Redesigning an antibody against a DUF1877 family protein

The binder, an antibody Fv, covered a varied surface on a DUF1877 family protein from Neisseriaceae: the amino terminus, nearby aromatic side chains and a scattering of acidic residues.

Target: MGMYAEYRAYDDERLAQLKKMNLDDLYDAFEEENEDDSVPVVDVDKMWDALHFILTGVSASEPIEDDLLSIAIVGDKELIKDSEIFTAYIPADVLPKVVAAMEAVDFPAKIAEKPFSLLHKNDIYPSIWEEDDDDELEEIAEELSEHFENLLEFYRECAANQYNVAISIC

Starting design: VH: EVHLQQSGPELVKPGASVKMSCKTSGYSFRKLAMHWMKQSHGKSLEWIGGIRPRSRTTTYNQKFKVRATLTVGRSSSTAYMDLRSLTSEDSAVYYCVREGLLLGFALSVWGAGTTVTVSS VL: DIVLTQSPGSLTVSLGQRATISCRASESLTFLKSVLFHWYQQKPGQSPKLLIYRASPPPFGIPARFNGSGSGTDFALTINPVEADDVATYFCQQSLGVPATFGGGTKLEIK

Co-folded model of the target and the binder:
């Protein structure tokens, strides 16, 4: 159980269509896309809050306006107004700046600082950070690093192809 | 139409293991997580764990983590649960349950259940 | 673990009356705009069935007489009017935490 973050690539026309959808329409659209694998998708599982905290120092529940690393995790603009789930997007013309900001991050160094006690102290979702098994913490550290790199690679491709990125956390 | 077909009832002795199956149809098996639930007679439900078939990533309730193993056969669109070291407290109905897309992880489609009876 | 305290444990009503079932969570179930709280109906001899998701609107195909309400830590399921087909046990469930947890259940009976 838990909330997963997914990142989907769309051209301008498709993004405009998504903005007009209600949740039922969005559900049908994502189901069709998943069935035919027609849309590039990356997910970071339940690690979105930890990634946001490691990158920005605060929880994803408190997005930082105009902070490119905050935008990288939770998006730039609201996708569907008054939605009962979190939806956002990153405009295609913002992605090159997001990529540059992510490339400037020494993520191995941030993981080497062993951020888990700070994640626990700040009640970062999903509250799994108070683990006394060093092997479990190492697996979590590897997962976080892999998600960061996968998201960065995805954003490089989106920037290169002038895609917008839609974000859903639910 | 989405369908979850669970394997038949199991009668086993204490200390044994069982492996149950949940064969799916009517949706893209790889997309949505599958969960397993325990319901002892006349009692509430307990979440055992979930598996994401695409990545095979699993999450377990710590109460069951030592004794339960969740797997999938992606080519057969089938989820499995292996439950080990059974005791009389494991006598229950076990459900496979698919989560709903964008439903806040509500458990939208339930199998009919597999009854496990552990007798001495 | 997030504890869900459901009340009452059993409820007996007359046909056509209103039934209200309460569920209280040990911590808030609203996170990032999402309300990670759901209701299930289990009729005798059957699997549970999703009744209400995200605390409030009945999903397509659920009769409008079922209504969910609440936010944060306090939630309710209202059935109005109660019909004979509503004889079941009702469970609340949270999907925010790991592990997911359920309330103890409320058995609805007709006089």
């Amino acid at each position: 159980m838990g909330m997963y973050a997914e990142y989907r690539a769309y051209d301008d026309e498709r993004l405009a269509q998504l903005k007009k959808m209600n949740l039922d329409d969005l559900y049908d659209a994502f189901e069709e896309e998943n069935e035919d694998d027609s849309v590039p998708v990356v997910d970071v599982d339940k690690m979105w809050d930890a990634l946001h905290f490691i990158l920005t120092g605060v929880s994803a529940s408190e997005p930082i306006e105009d902070d490119l690393l905050s935008i990288a995790i939770v998006g730039d603009k609201e996708l569907i107004k008054d939605s009962e789930i979190f939806t956002a997007y990153i405009p295609a013309d913002v992605l090159p700046k997001v990529v540059a900001a992510m490339e400037a991050v020494d993520f191995p160094a941030k993981i080497a600082e062993k951020p888990f006690s700070l994640l626990h102290k700040n009640d970062i979702y999903p509250s799994i950070w108070e683990e006394d098994d060093d092997d479990e913490l190492e697996e979590i550290a590897e997962e976080l690093s892999e998600h960061f790199e996968n998201l960065l690679e995805f954003y490089r491709e989106c920037a290169a192809n002038q895609y917008n990125v839609a974000i859903s956390i639910c | 139409e989405v369908h979850l077909q669970q394997s038949g009832p199991e009668l086993v002795k204490p200390g044994a293991s069982v492996k149950m199956s949940c064969k799916t149809s009517g949706y893209s098996f790889r997309k949505l997580a599958m969960h397993w639930m325990k319901q002892s007679h006349g009692k509430s439900l307990e979440w055992i764990g979930g598996i994401r078939p695409r990545s095979r990533t699993t999450t377990y309730n710590q109460k069951f983590k030592v004794r339960a193993t969740l797997t999938v056969g992606r080519s057969s669109s089938t989820a499995y649960m292996d439950l080990r070291s059974l005791t009389s407290e494991d006598s229950a109905v076990y459900y496979c349950v698919r989560e709903g897309l964008l439903l806040g992880f509500a458990l939208s489609v339930w199998g009919a259940g597999t009854t496990v009876t552990v007798s001495s | 673990d997030i504890v869900l305290t459901q009340s009452p444990g059993s409820l007996t009503v007359s046909l056509g009356q209103r039934a209200t079932i309460s569920c209280r969570a040990s911590e808030s179930l609203t996170f990032l705009k999402s309300v990670l709280f759901h209701w299930y109906q289990q009729k005798p001899g059957q699997s549970p069935k999703l009744l209400i998701y995200r605390a409030s609107p009945p999903p397509f195909g659920i009769p409008a007489r079922f209504n969910g309400s609440g936010s944060g830590t306090d939630f309710a399921l209202t059935i109005n009017p109660v019909e004979a087909d509503d004889v079941a046990t009702y469970f609340c469930q949270q999907s925010l935490g790991v592990p997911a947890t359920f309330g103890g259940g409320t058995k609805l009976e007709i006089k």

Numbering runs sequentially along each chain. All structures, and every verdict on whether binding rose, fell or held, came from computation rather than measurement. The starting design served as the first lead.

1. The first trial combined heavy-chain p.Arg52Tyr + p.Leu102Asp with light-chain p.Leu96Phe. Arg52 had formed salt bridges with target Asp43 and Asp45, Leu102 had touched target Leu26, Tyr27, Phe30 and Cys170, and Leu96 had met target Tyr125. The variant's predicted hold on the target was far weaker, and no reliable complex emerged. Removing salt bridges and placing charge against a hydrophobic patch were both plausible causes.

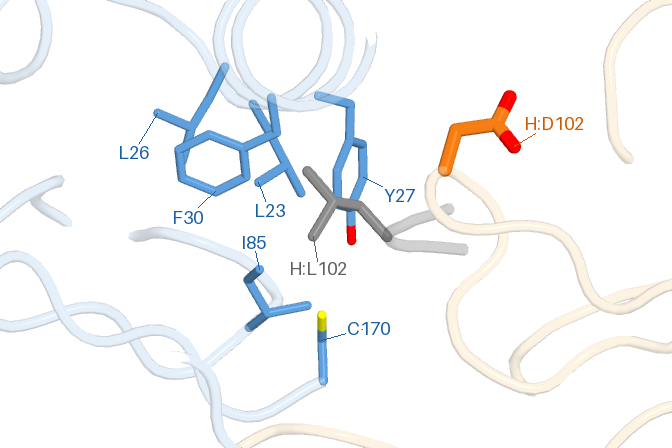
Heavy-chain p.Leu102Asp near target Leu26, Tyr27 and Phe30, with the old side chain gray, the new one orange and target residues blue. Here and below, any dashes link polar atoms that lie close in one sampled model; the text goes by what most predictions agree on, which may be fewer bonds.

2. Heavy-chain p.Phe105Met replaced a CDR-H3 ring that lay against target Gly2, Met3, Tyr4 and Cys170. The modelled complex formed more readily, making this the current lead. Met105 kept only Gly2 and Tyr4, but light-chain Ser95 gained a backbone hydrogen bond to Gly2. A flexible side chain may have let the target's terminus settle better.

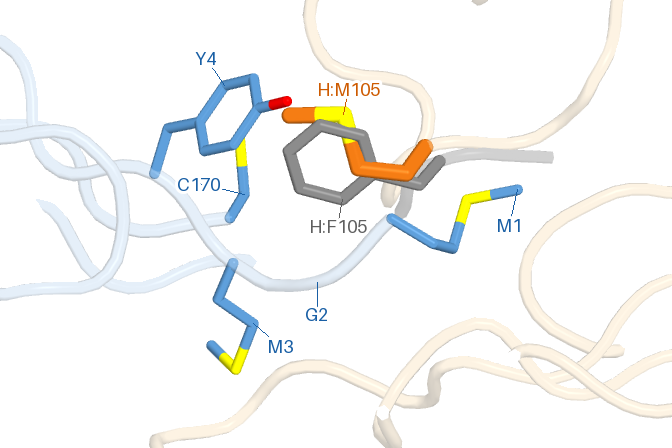
Heavy-chain p.Phe105Met beside target Gly2, Met3, Tyr4 and Cys170.

3. Heavy-chain p.Arg52Leu + p.Met105Ile came with light-chain p.Leu32Ile. Arg52 had paired with the target's aspartates, Met105 had touched Gly2 and Tyr4, and Leu32 had rested on target Trp48, Phe86 and Ile169. Binding was expected to be far weaker than the current lead's. The model found no dependable placement; losing Arg52's charge was again a suspect, though not an isolated one.

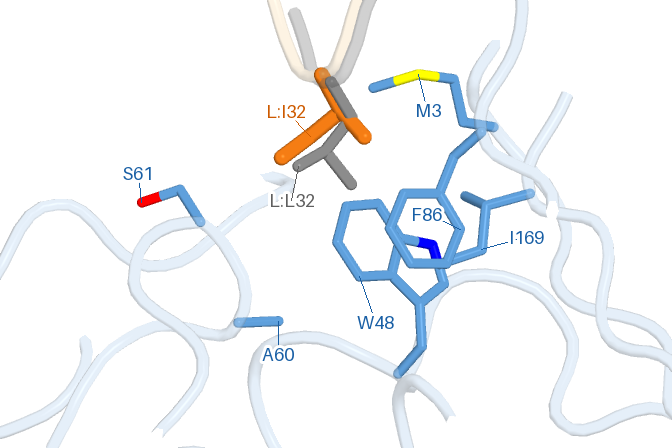
Light-chain p.Leu32Ile near target Trp48, Phe86 and Ile169.

4. Heavy-chain p.Leu102Ala joined light-chain p.Tyr53Arg + p.Ala100Met. Leu102 had covered the target's Tyr27 patch, framework Tyr53 had no consistent contact, and Ala100 had touched target Met1. The variant looked like a much worse binder in the model, which could not place it convincingly. Shrinking Leu102 or crowding Met1 might have been responsible.

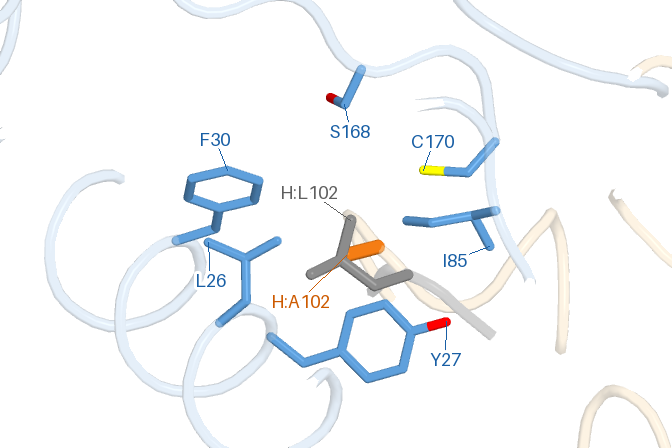
Heavy-chain p.Leu102Ala near target Leu26, Tyr27, Phe30 and Cys170.

5. Heavy-chain p.Leu102Thr and light-chain p.Leu32Phe altered the leucines facing target Tyr27 and Trp48, respectively. The computed hold was essentially unchanged, so the current lead stayed. Thr102 touched only target Tyr27 and Glu31, while Phe32 added Met3 and Ser61 to the old contacts. Gains and losses perhaps cancelled.

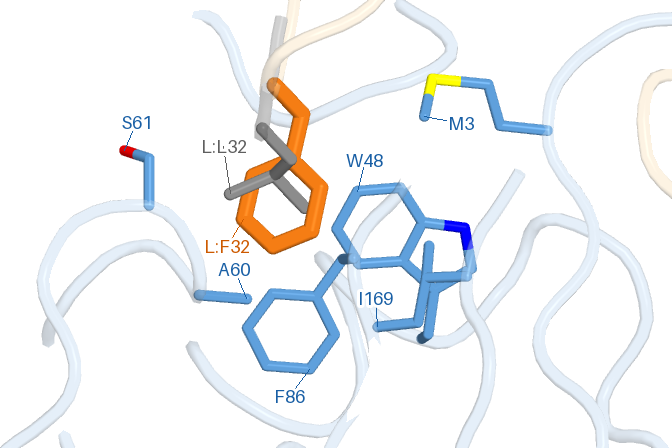
Light-chain p.Leu32Phe among target Met3, Trp48, Ser61, Phe86 and Ile169.

6. Heavy-chain p.Leu103Phe enlarged a CDR-H3 residue with no lasting target contact. The predicted complex formed about as readily, and the swap was not kept. The ring reached target Tyr27, apparently too little to matter here.

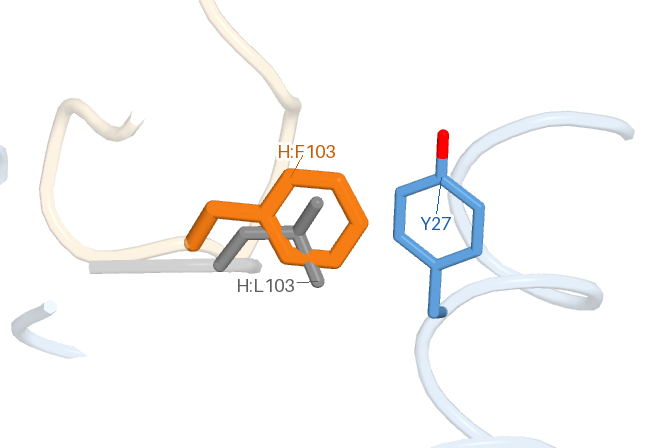
Heavy-chain p.Leu103Phe beside target Tyr27.

7. Heavy-chain p.Thr59Ile accompanied light-chain p.Leu36Ile. Thr59 had hydrogen-bonded to target Lys46, and Leu36 had touched target Met3. Predicted binding was weaker than the current lead's. Both isoleucines still met those partners, but Ile59 had no hydroxyl to offer the lysine, a possible reason for the decline.

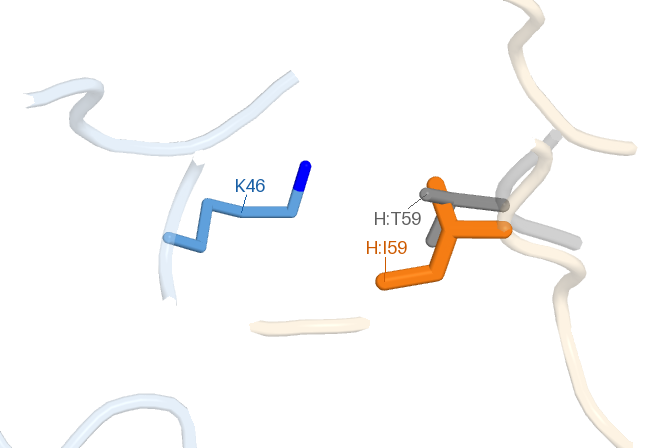
Heavy-chain p.Thr59Ile beside target Lys46.

8. Heavy-chain p.Leu101Ile + p.Met105Arg were paired with light-chain p.Phe31Leu. On the target, Leu101 had touched Tyr27, Phe30 and Glu31; Met105, Gly2 and Tyr4; and Phe31, Met3, Trp48, Ser61 and Tyr125. This looked like a better binder computationally and became the current lead. Arg105 hydrogen-bonded to the backbones of Gly2 and Cys170, Ile101 met Tyr27 and Cys170, and Leu31 kept all but Ser61. The new hydrogen bonds may have helped, though no swap could be credited alone.

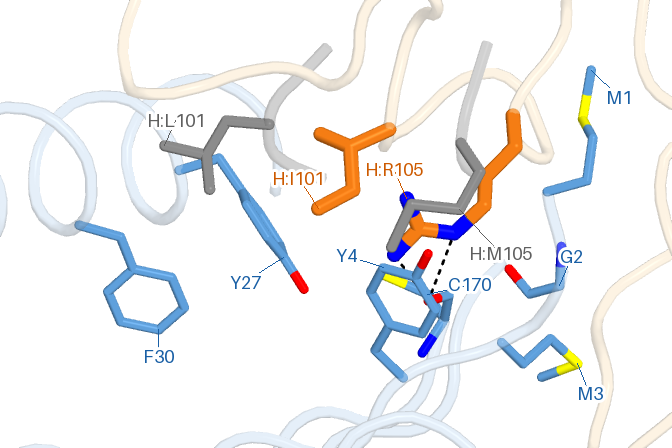
Heavy-chain p.Met105Arg + p.Leu101Ile near target Gly2, Tyr4, Tyr27 and Cys170.

9. Light-chain p.Leu36Gly removed a CDR-L1 side chain that touched target Met3. The modelled hold was about the same, and the current lead stood. Gly36 lost the contact, but light-chain Leu96 picked up Met3, perhaps compensating.

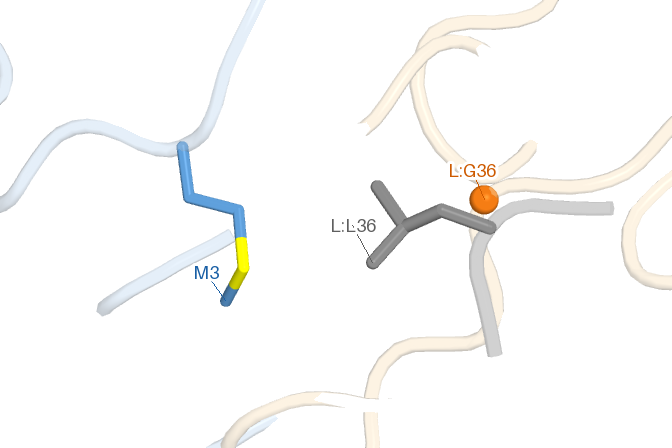
Light-chain p.Leu36Gly beside target Met3.

10. Heavy-chain p.Ser28Tyr came with light-chain p.Leu31Ser. Ser28 had touched target Glu31 and hydrogen-bonded to Glu35, while Leu31 had lain against target Met3, Trp48 and Tyr125. The complex was predicted to form far less readily. Tyr28 met target Asp37 instead, and Ser31 retained only Met3. Uncovering the aromatic pair and losing the hydrogen bond could both have hurt.

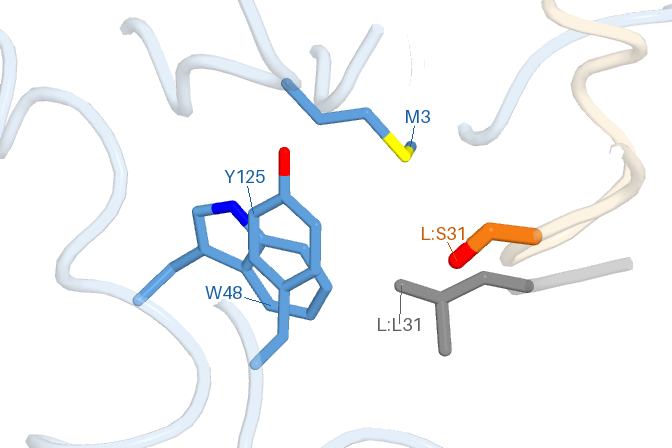
Light-chain p.Leu31Ser near target Met3, Trp48 and Tyr125.

11. Heavy-chain p.Leu107Trp joined light-chain p.Leu31Gln + p.Ser95Gly. Leu107 and Ser95 had flanked target Met1, with Ser95 also bonded to Gly2, and Leu31 had covered the Trp48 patch. Expected binding fell far below the current lead's. Trp107 still touched Met1, but Gly95 kept only its backbone bond and Gln31 lost target Tyr125. A polar amide probably suited that patch poorly, though the other swaps may have contributed.

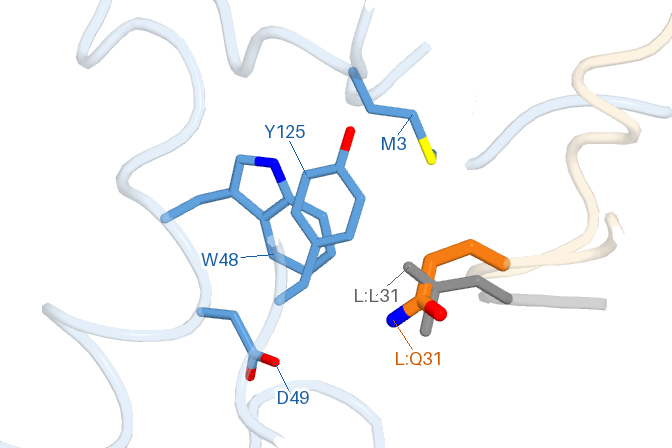
Light-chain p.Leu31Gln near target Met3, Trp48 and Tyr125.

12. Heavy-chain p.Arg105Lys was tried with light-chain p.Leu31Ser. Arg105 had bonded to the target backbone at Gly2 and Cys170, and Leu31 had touched Met3, Trp48 and Tyr125. The model suggested a worse binder. Lys105 brushed target Met1, Gly2 and Tyr4 without those bonds, and Ser31 again lost both aromatics. Either loss could have mattered.

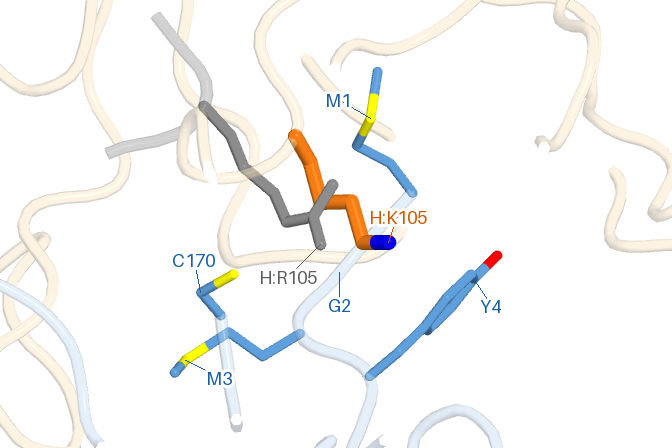
Heavy-chain p.Arg105Lys near target Met1, Gly2, Tyr4 and Cys170.

13. Heavy-chain p.Arg105Trp accompanied light-chain p.Lys33Arg + p.Ser95Tyr. Arg105 and Ser95 had both hydrogen-bonded to target Gly2, while Lys33 had engaged target Glu78 and Ser83. The predicted hold was weaker. The binder shifted: Arg33 preserved its partners, but Trp105 moved to target Ile85 and Tyr95 touched Gly2 without bonding. The rings may have been too bulky beside the terminus.

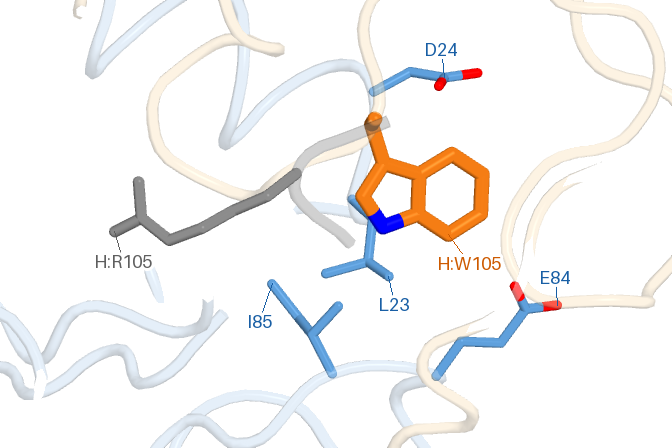
Heavy-chain p.Arg105Trp near target Leu23, Glu84 and Ile85, with the old binder laid onto the new pose.

14. Heavy-chain p.Leu32Asn + p.Arg105Pro came with light-chain p.Leu32Met. Heavy-chain Leu32 had no regular contact, Arg105 had bonded to the target backbone, and light-chain Leu32 had touched target Trp48, Ser61, Phe86 and Ile169. The modelled complex formed less readily. In a shifted pose, Met32 traded Ile169 for Ala60, and neither Asn32 nor Pro105 engaged the target. Proline, unable to donate hydrogen bonds, was a likely contributor.

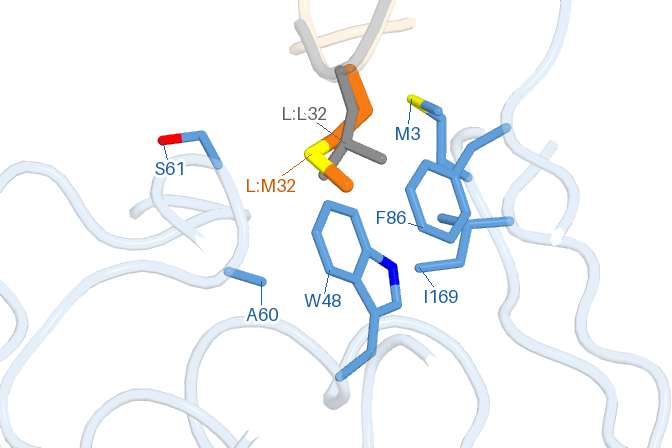
Light-chain p.Leu32Met among target Trp48, Ala60, Phe86 and Ile169.

15. Heavy-chain p.Ser28Asn + p.Leu103Phe changed a serine contacting target Glu31 and Glu35 and a leucine with no steady partner. Predicted binding was far stronger than the current lead's, and both swaps were kept. The binder repositioned, with Asn28 hydrogen-bonding to the backbone of target Asn34 and Phe103 nestling against target Leu23, Tyr27 and Ile85. Since Phe103 had been neutral in trial 6, any benefit from it presumably depended on Asn28 or the swaps from trial 8.

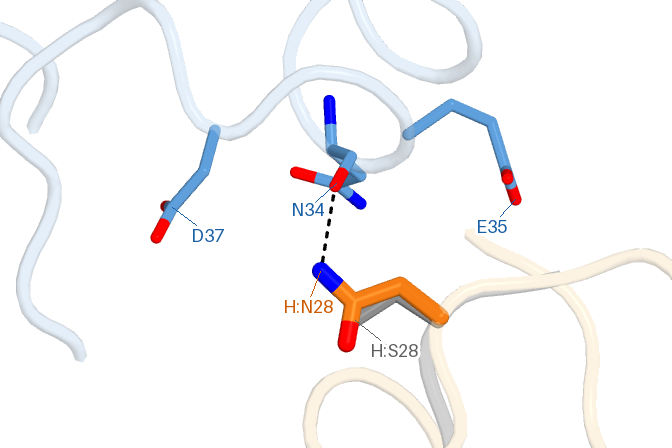
Heavy-chain p.Ser28Asn near target Asn34, Glu35 and Asp37, with the old binder laid onto the new pose.

That variant was the best overall, with a confidently modelled interface and far stronger predicted binding than the start. It carried heavy-chain p.Ser28Asn + p.Leu101Ile + p.Leu103Phe + p.Phe105Arg and light-chain p.Phe31Leu.

Final design: VH: EVHLQQSGPELVKPGASVKMSCKTSGYNFRKLAMHWMKQSHGKSLEWIGGIRPRSRTTTYNQKFKVRATLTVGRSSSTAYMDLRSLTSEDSAVYYCVREGILFGRALSVWGAGTTVTVSS VL: DIVLTQSPGSLTVSLGQRATISCRASESLTLLKSVLFHWYQQKPGQSPKLLIYRASPPPFGIPARFNGSGSGTDFALTINPVEADDVATYFCQQSLGVPATFGGGTKLEIK

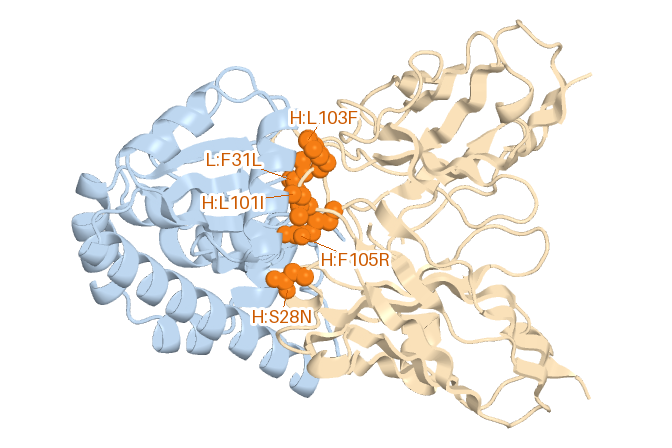
The final complex, with the target pale blue, the binder pale orange and side chains that differ from the start as orange spheres.

For this target, the predictions favored hydrophobic cover on two patches: heavy-chain Ile101, Leu102 and Phe103 around target Tyr27, and light-chain Leu31 and Leu32 around target Trp48. Between them, target Met1 was enclosed by heavy-chain His35, Trp47 and Leu107 and light-chain Ala100. Heavy-chain 105 did best with long, flexible methionine or arginine, the latter finally touching target Tyr4 and pairing with Glu6. Other acidic target residues found positive partners on the heavy chain: Arg52 for Asp43 and Asp45, Lys31 for Asp37, and Lys65 for Glu136.

The predictions disfavored variants that removed heavy-chain Arg52, put aspartate or alanine at heavy-chain 102, placed tryptophan or proline at heavy-chain 105, or made light-chain 31 polar. Those swaps all came in combinations, so each is a caution rather than a proven cause.